The target is a 4'-phosphopantetheinyl transferase domain-containing protein from Acinetobacter.

Target sequence: MNQYIICHGIDLLDLEDFSKIFNNFPKQFKNVYFTKKEQSLVKDNINKVEKFSSRFAVKEAVMKALKVGWGNGVAFTDIEVITEPSGSLSIELHRKLKEIQMERGIKSWCVSTSHSRTTVIASVIGSSA

Starting minibinder: VKPQALNVPELKRYARIASRNVERVARSGESSGKELAEATDEYEKWVGLLYAKEGMEKYRARR

In silico complex, binder last:
């Protein structure tokens, strides 16, 4: 089946700024921004802050790719970052974002993240197949 | 309504209500330590949610 790119998004996140906000109230932070499934997949990881920051950046990149804003029925938990057994990432959209995905013909997402000591980057590509 | 769906003004309102409840319980003189601990836990819940949401909103506003 032929595949073509429908959208692309990128987000850059300062790890120190994210870490400060995350670490002050980590339980509440996780509950605002991440589903229980996302939280369970990171729960026992020594690099917890880096993994949550990369997933946060993925959610922001998705919103940029879709050119939609937060609010009006769109929450961070409507973008669920799935950790595959291989360790690679994929995306599941819910509620209004799932409807937008279907309307635009987006069938799959390619997700890439990277980080330095100071910065996390996420790139996402939505494709027709 | 789920707490993660609340906006910053709503979270501020719940945090203020919880703060006043801690003060009320602490001032009563008749309250158990458990009652005060529960009120404090509720306040910390709302403050934590507010901090998480307001903190990231301010961070994003600077970009």
């Amino acid at each position: 089946m032929n595949q073509y790119i429908i959208c692309h998004g990128i987000d850059l996140l300062d790890l120190e700024d994210f870490s400060k906000i995350f670490n002050n109230f980590p339980k509440q932070f996780k509950n605002v921004y991440f589903t229980k499934k996302e939280q369970s997949l990171v729960k026992d990881n020594i690099n917890k802050v880096e993994k949550f920051s990369s997933r946060f950046a993925v959610k922001e990149a998705v919103m940029k790719a879709l050119k939609v804003g937060w609010g009006n029925g769109v929450a961070f938990t409507d973008i669920e970052v799935i950790t595959e057994p291989s360790g690679s990432l994929s995306i599941e959209l819910h509620r209004k974002l799932k409807e937008i995905q279907m309307e635009r013909g987006i069938k799959s997402w390619c997700v890439s993240t990277s980080h330095s000591r100071t910065t996390v980057i996420a790139s996402v590509i939505g494709s027709s197949a | 309504v789920k707490p993660q769906a609340l906006n910053v003004p709503e979270l501020k309102r719940y945090a203020r209500i919880a703060s006043r409840n801690v003060e009320r319980v602490a001032r009563s003189g008749e309250s158990s330590g458990k009652e005060l601990a529960e009120a404090t836990d509720e306040y910390e819940k709302w403050v934590g949610l507010l901090y998480a949401k307001e903190g990231m909103e301010k961070y994003r506003a600077r970009r």

All structures and outcomes here are computed predictions, and none is a measurement.

What does K53L do in the binder's second helix, where the lysine only grazes target Y33?

Prediction: It is expected to weaken binding. The mutant cannot be placed reliably on the target, a result that so light a contact does not explain.

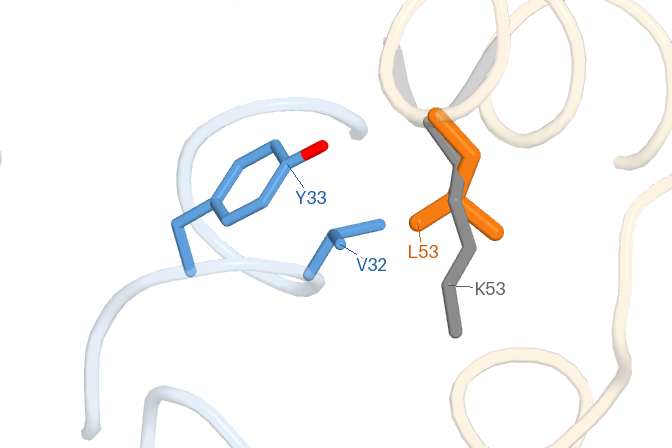
K53L beside target V32 and Y33, with the old side chain gray, the new one orange and target residues blue. Each close-up shows one of several predicted models, with close polar atoms joined by dashes; the text counts only contacts that most of the models share.

Binder A5 sits in a loop and has no lasting contact with the target. How does A5D fare?

Prediction: Predicted affinity rises sharply. The aspartate forms a salt bridge with target R95, which probably anchors the loop, and neighboring binder Q4 now meets target A75. Binder A52 loses a backbone hydrogen bond to target Y33. This mutant becomes the best design so far.

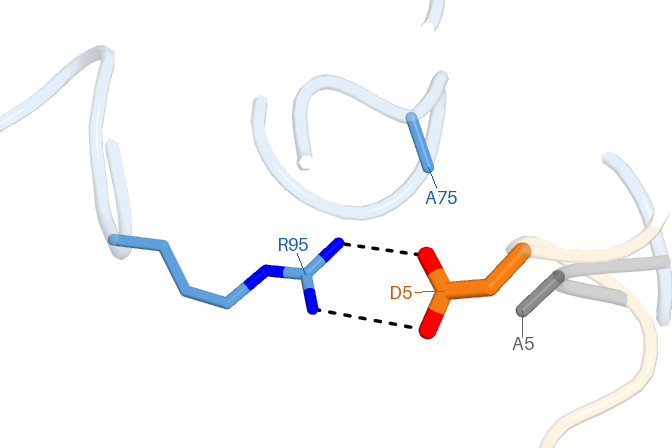
A5D with target A75 and R95.

In helix 2, binder K45 brushes target Q28, while binder E54 has no regular partner on the target. What comes of K45M/E54Q?

Prediction: Predicted binding is reduced. M45 touches as lightly as the lysine and Q54 picks up nothing, so the contacts offer no explanation.

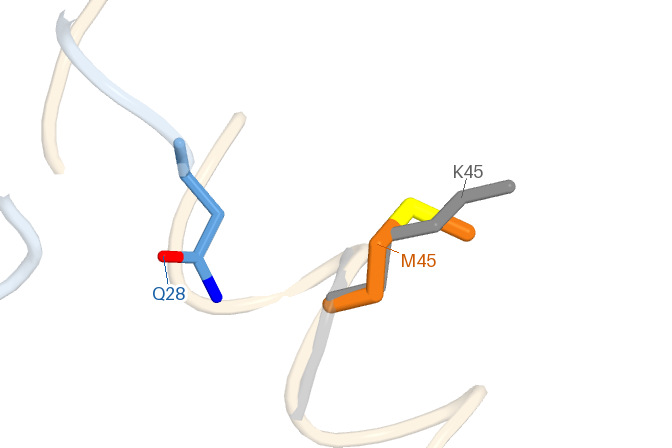
K45M beside target Q28.

Binder L49, also in helix 2, rests against target Q28 and V32, and binder K53 skims target V32 and Y33. What about L49F/K53G?

Prediction: There is a large predicted loss. F49 keeps the leucine's partners and G53 hardly reaches target Y33 and W70. Among other shifts, binder E44 and R63 lose their links to target Q28 and E60, respectively. Glycine may loosen the helix, but either replacement could be responsible.

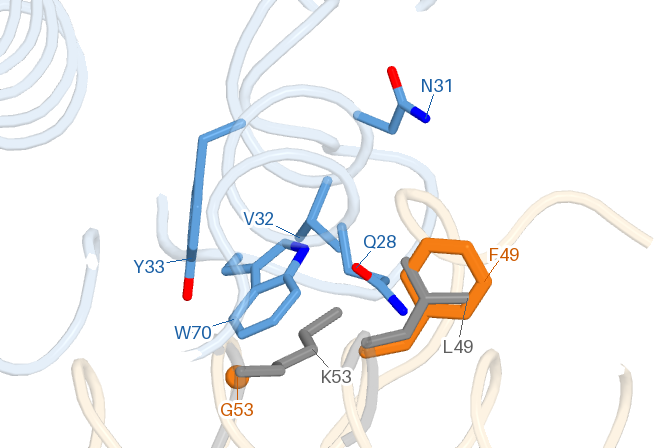
L49F/K53G among target Q28, N31, V32, Y33 and W70.

Alanine suits a helix better than glycine does. What happens with K53A alone, at the edge of target V32 and Y33?

Prediction: Predicted affinity falls steeply, and no dependable bound structure emerges. Helix stability alone seems unlikely to explain this, so the lysine side chain probably contributes something itself.

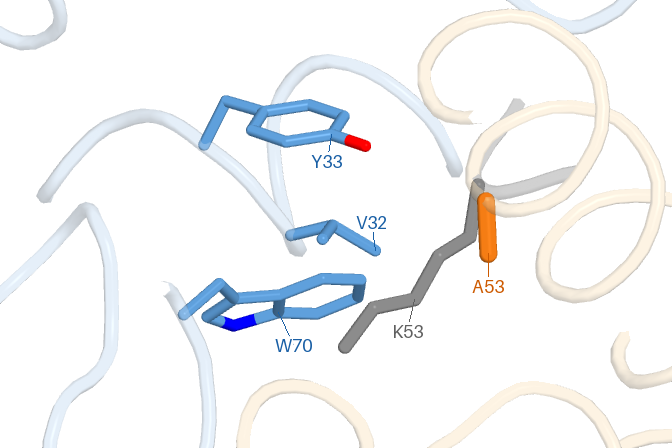
K53A near target V32, Y33 and W70.

How does L49M compare, putting a flexible side chain where the branched leucine meets target Q28 and V32?

Prediction: Predicted binding is essentially unchanged. Methionine covers the same residues, although binder E44 loses its backbone hydrogen bond to target Q28. The site seems to accept either nonpolar side chain, and the best design so far keeps L49.

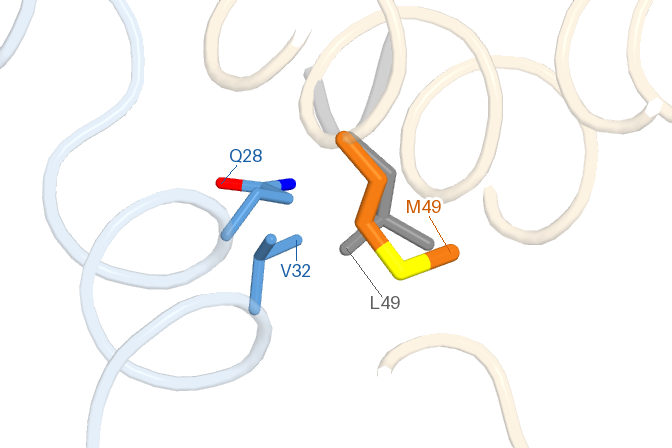
L49M against target Q28 and V32.

R63, at the binder's tail, forms salt bridges with target D11 and E60 and a hydrogen bond to the backbone of target L12, but lies near the positive target K64. What does reversing its charge with R63E do?

Prediction: The mutant comes out behind in the prediction. E63 holds no steady contact. Pairing with the target's acidic residues apparently matters more than avoiding its lysine.

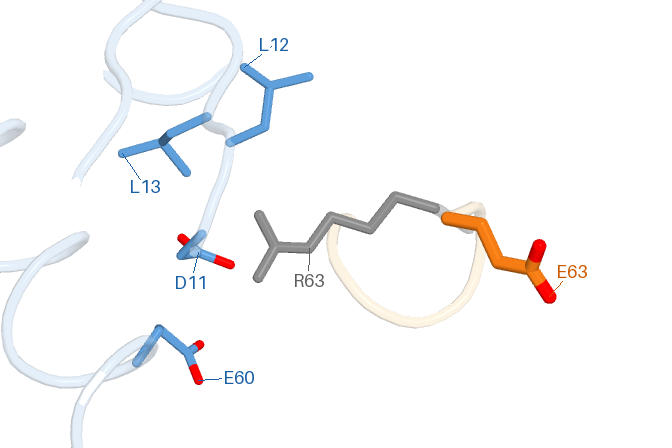
R63E with target D11, L12, L13 and E60.

In the best design so far, V47 of helix 2 only just reaches target F25. What follows from V47Y?

Prediction: Predicted binding is improved. Tyrosine lies against target F25, probably because its larger aromatic side chain spans a gap that valine leaves. V47Y is carried forward with A5D.

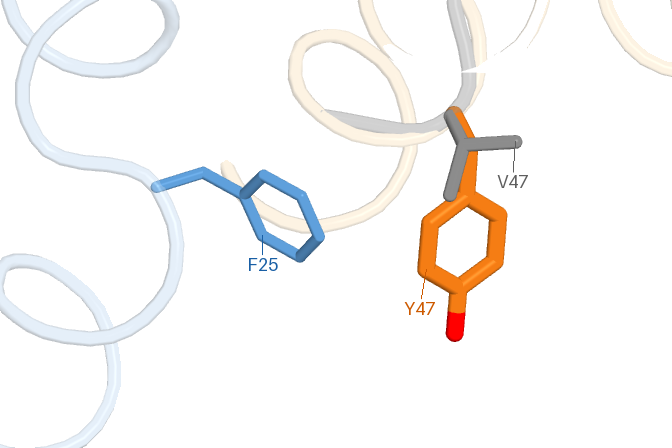
V47Y beside target F25.

Binder K53 now leans on target V32. How does K53E perform?

Prediction: It is predicted to weaken binding greatly, and the binder's placement becomes uncertain. Since leucine costs less than alanine or glutamate, both the nonpolar stem and the positive charge of lysine may count here.

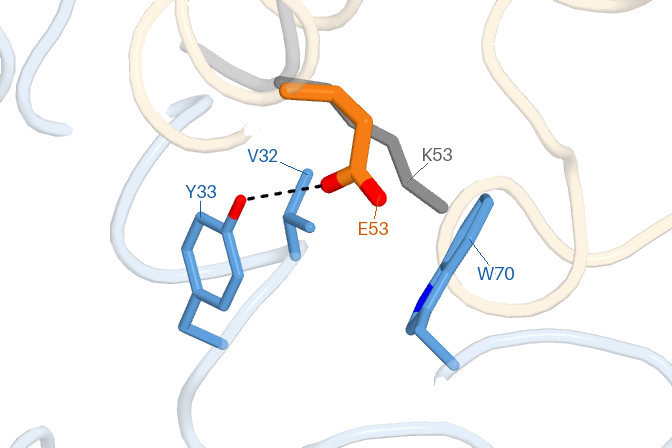
K53E near target V32, Y33 and W70.

Binder Q4 touches target A75 and T77 from its loop, and E44 in helix 2 makes a backbone hydrogen bond to target Q28. What if Q4F/E44I makes both nonpolar?

Prediction: The predicted loss is large, and the complex cannot be modelled with confidence. Phenylalanine might crowd the loop's contact site, but its effect cannot be separated from that of isoleucine.

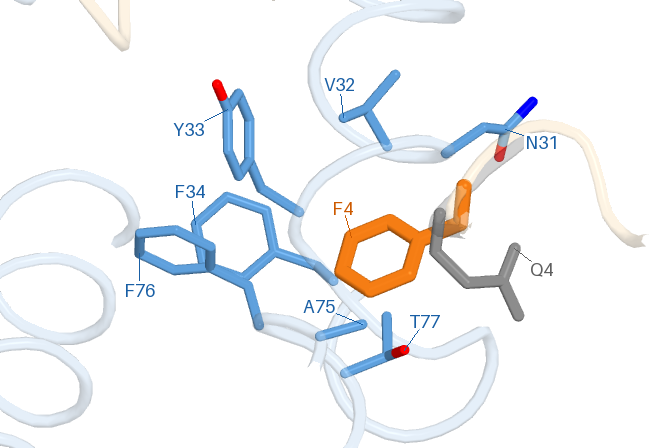
Q4F laid onto the earlier design's pose, among target N31, V32, Y33, F34, A75, F76 and T77.

Y59 in helix 2 lies across target L13, D14 and D17 and hydrogen-bonds to the D14 backbone, while binder L49 still meets target Q28 and V32. Where does L49M/Y59W land?

Prediction: Predicted affinity falls. M49 keeps the same neighbors. W59 retains target L13 and D17 and hydrogen-bonds to the latter, but lets go of D14. Because L49M alone makes little difference in an earlier mutant, the likelier cause is Y59W, perhaps through the missing backbone bond.

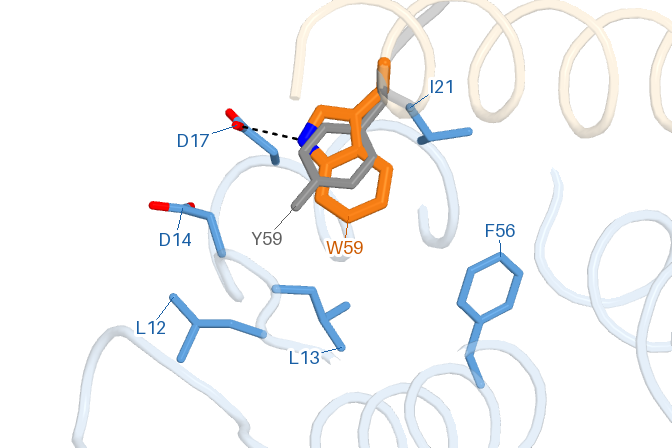
Y59W with nearby target residues, including L13, D14 and D17.

Binder Y51, in helix 2, sits against target I21, N24 and F25 and hydrogen-bonds to N24. What is the effect of Y51R?

Prediction: Predicted binding is greatly reduced. Arginine keeps only target F25, and the contacts of binder K53 and Y59 shift too. A flexible, charged side chain probably covers this largely nonpolar patch poorly.

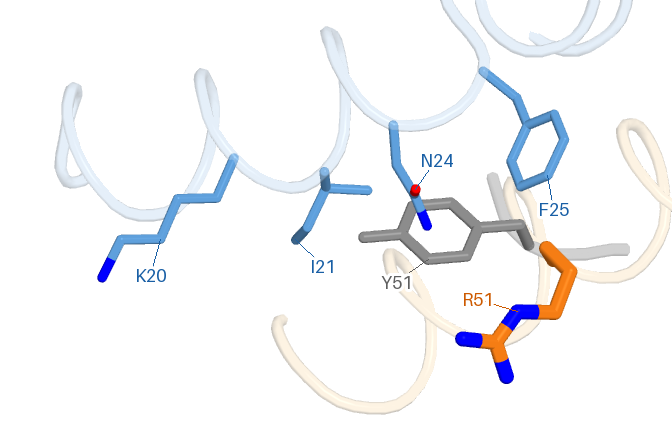
Y51R with target K20, I21, N24 and F25.

And Y51I, which offers a nonpolar side chain to the same patch of target I21, N24 and F25?

Prediction: This mutant also finishes far behind in the prediction. Like arginine, isoleucine reaches only target F25. Being nonpolar is evidently not enough, and the site seems to need tyrosine's broad ring, its hydrogen bond, or both.

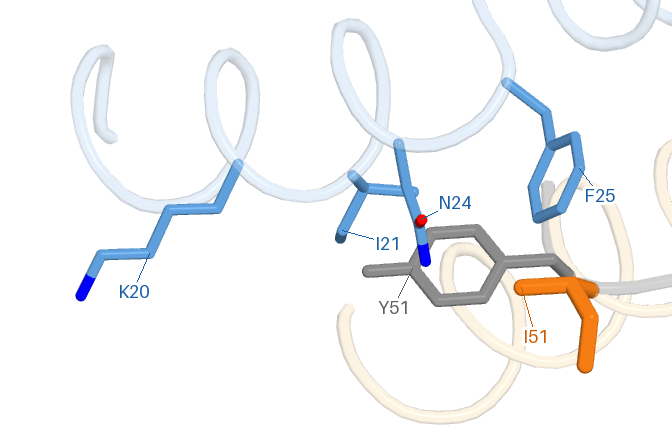
Y51I with target K20, I21, N24 and F25.

What does Q4L/R63N do, given that binder Q4 contacts target A75 and T77, and binder R63 holds target D11, L12 and E60?

Prediction: Computed affinity drops sharply. L4 moves to target N31 and V32, N63 has no stable partner, and binder D5 loses its salt bridge to target R95. Losing charge pairs at both ends of the chain is a plausible cause, though each replacement's share is unknown.

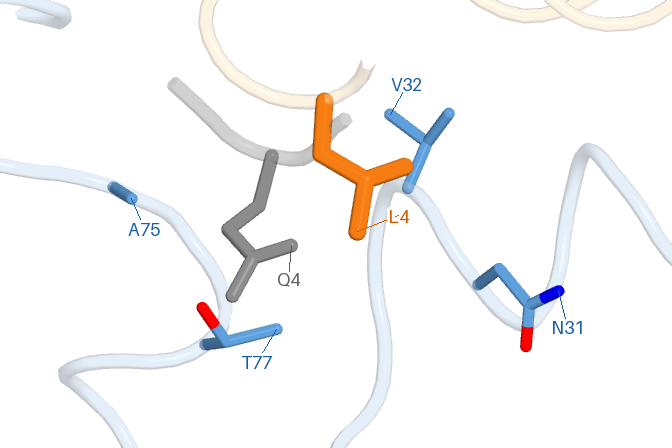
Q4L among target N31, V32, A75 and T77.

Binder A52 faces target F29 from helix 2 and touches it. How does the larger side chain of A52W fare?

Prediction: It brings a heavy predicted loss, with no convincing bound arrangement. The helix probably lies too close to the target here to admit tryptophan.

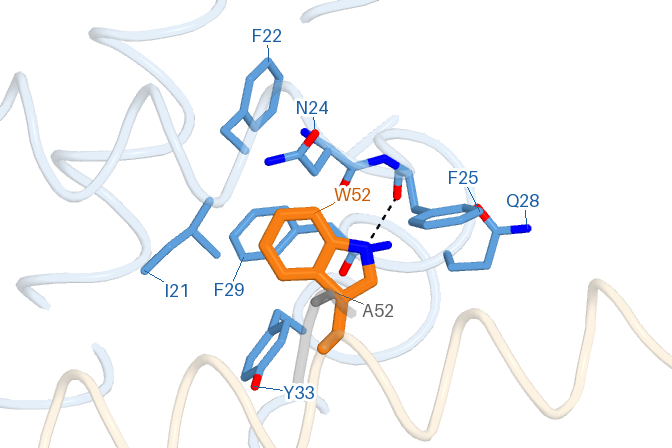
A52W with target F29 and its surroundings, including I21, F25 and Y33.

Binder P3 is a loop residue without a consistent target contact, and binder L49 rests on target Q28 and V32. What results from P3I/L49A?

Prediction: The pair is predicted to strengthen binding. I3 only brushes target N31, and A49 skims target Q28 and V32. Binder Q4, however, gains a hydrogen bond to the backbone of target N31 and contact with V32. Removing proline or trimming leucine may let the loop settle closer, though neither can be credited alone. Both join the best design so far.

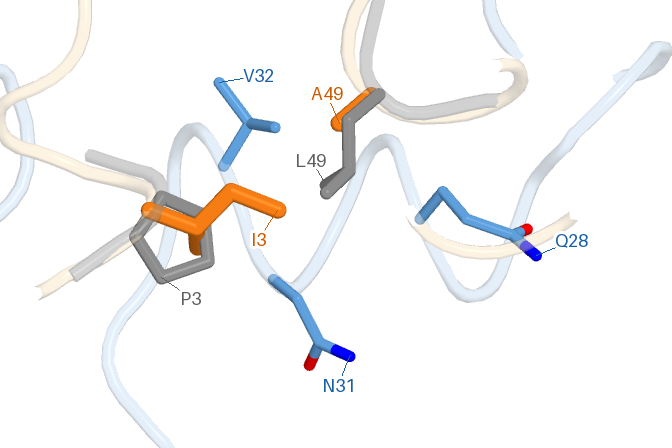
P3I/L49A near target Q28, N31 and V32.

Binder A26, in helix 1, makes no sustained contact with the target, whereas binder Y47 lies on target F25. What about A26L/Y47I?

Prediction: Predicted binding is reduced. L26 finds no partner, I47 still meets target F25, and binder R63 loses its salt bridge to target E60. A preference for a ring at binder position 47 would agree with V47Y, but A26L may also contribute.

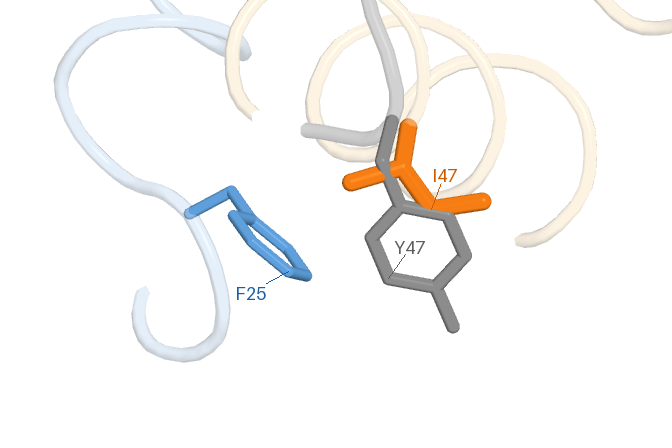
Y47I beside target F25.

Methionine is slimmer and more pliable than tryptophan. What does A52M do where the alanine meets target F29?

Prediction: Predicted affinity falls a long way, and the mutant has no reliable placement. Both larger residues fare badly, which suggests that there is room only for a small one.

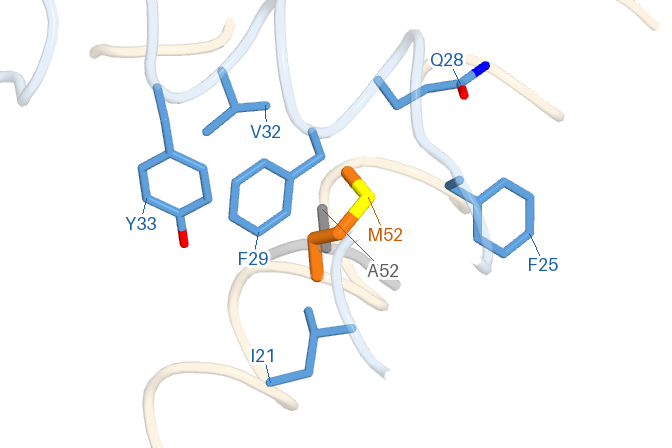
A52M with surrounding target residues, including F25, F29 and Y33.

Binder D5 pairs with target R95, and M56 in helix 2 nestles among target F18, I21, F29, Y33 and F56. How does D5P/M56F compare?

Prediction: It comes out far behind in the prediction, without a trustworthy model of the complex. Proline cannot form the salt bridge, and a rigid ring may not fit the methionine's pocket, but the two effects are not separated.

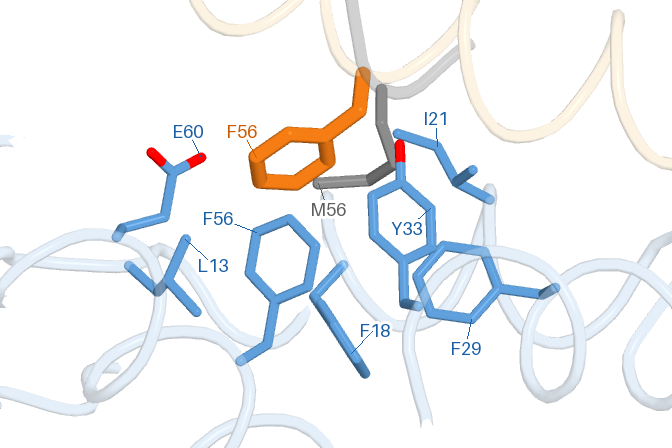
M56F among target residues including F18, I21, F29, Y33 and F56.

The best design overall carries P3I/A5D/V47Y/L49A, and its predicted binding is far better than that of the starting design.

Final sequence: VKIQDLNVPELKRYARIASRNVERVARSGESSGKELAEATDEYEKWYGALYAKEGMEKYRARR

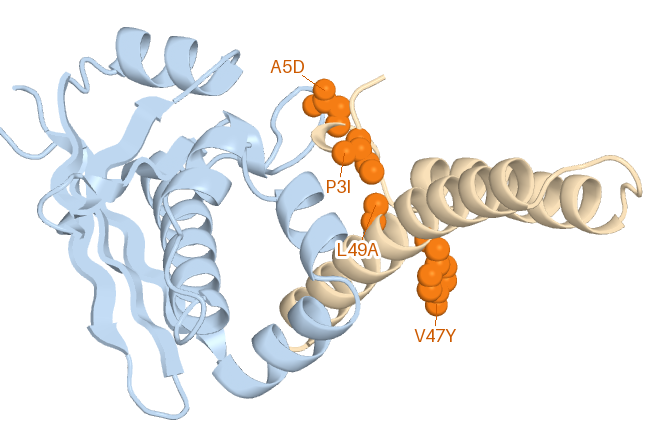
The final complex, with the target pale blue, the binder pale orange and side chains that differ from the start as orange spheres.

The predictions favor a binder whose second helix covers the target's aromatic patch. That means tyrosine at 47 against target F25, tyrosine at 51 across target I21, N24 and F25, a small alanine at 52 against target F29, and methionine at 56 in the nonpolar pocket. Polar contacts flank this core. On one side, binder Q4 bonds to the backbone of target N31 and binder D5 pairs with target R95. On the other, binder Y59 bonds to the backbone of target D14, while binder R60 and R63 supply positive charge to the acidic patch of target D11 and E60.

The predictions also favor keeping binder K53 despite its modest contacts, whereas position 49 tolerates methionine, or alanine together with P3I. They disfavor adding bulk at 52, giving up the tyrosine at 51 and probably the one at 59, and placing a negative charge at 63.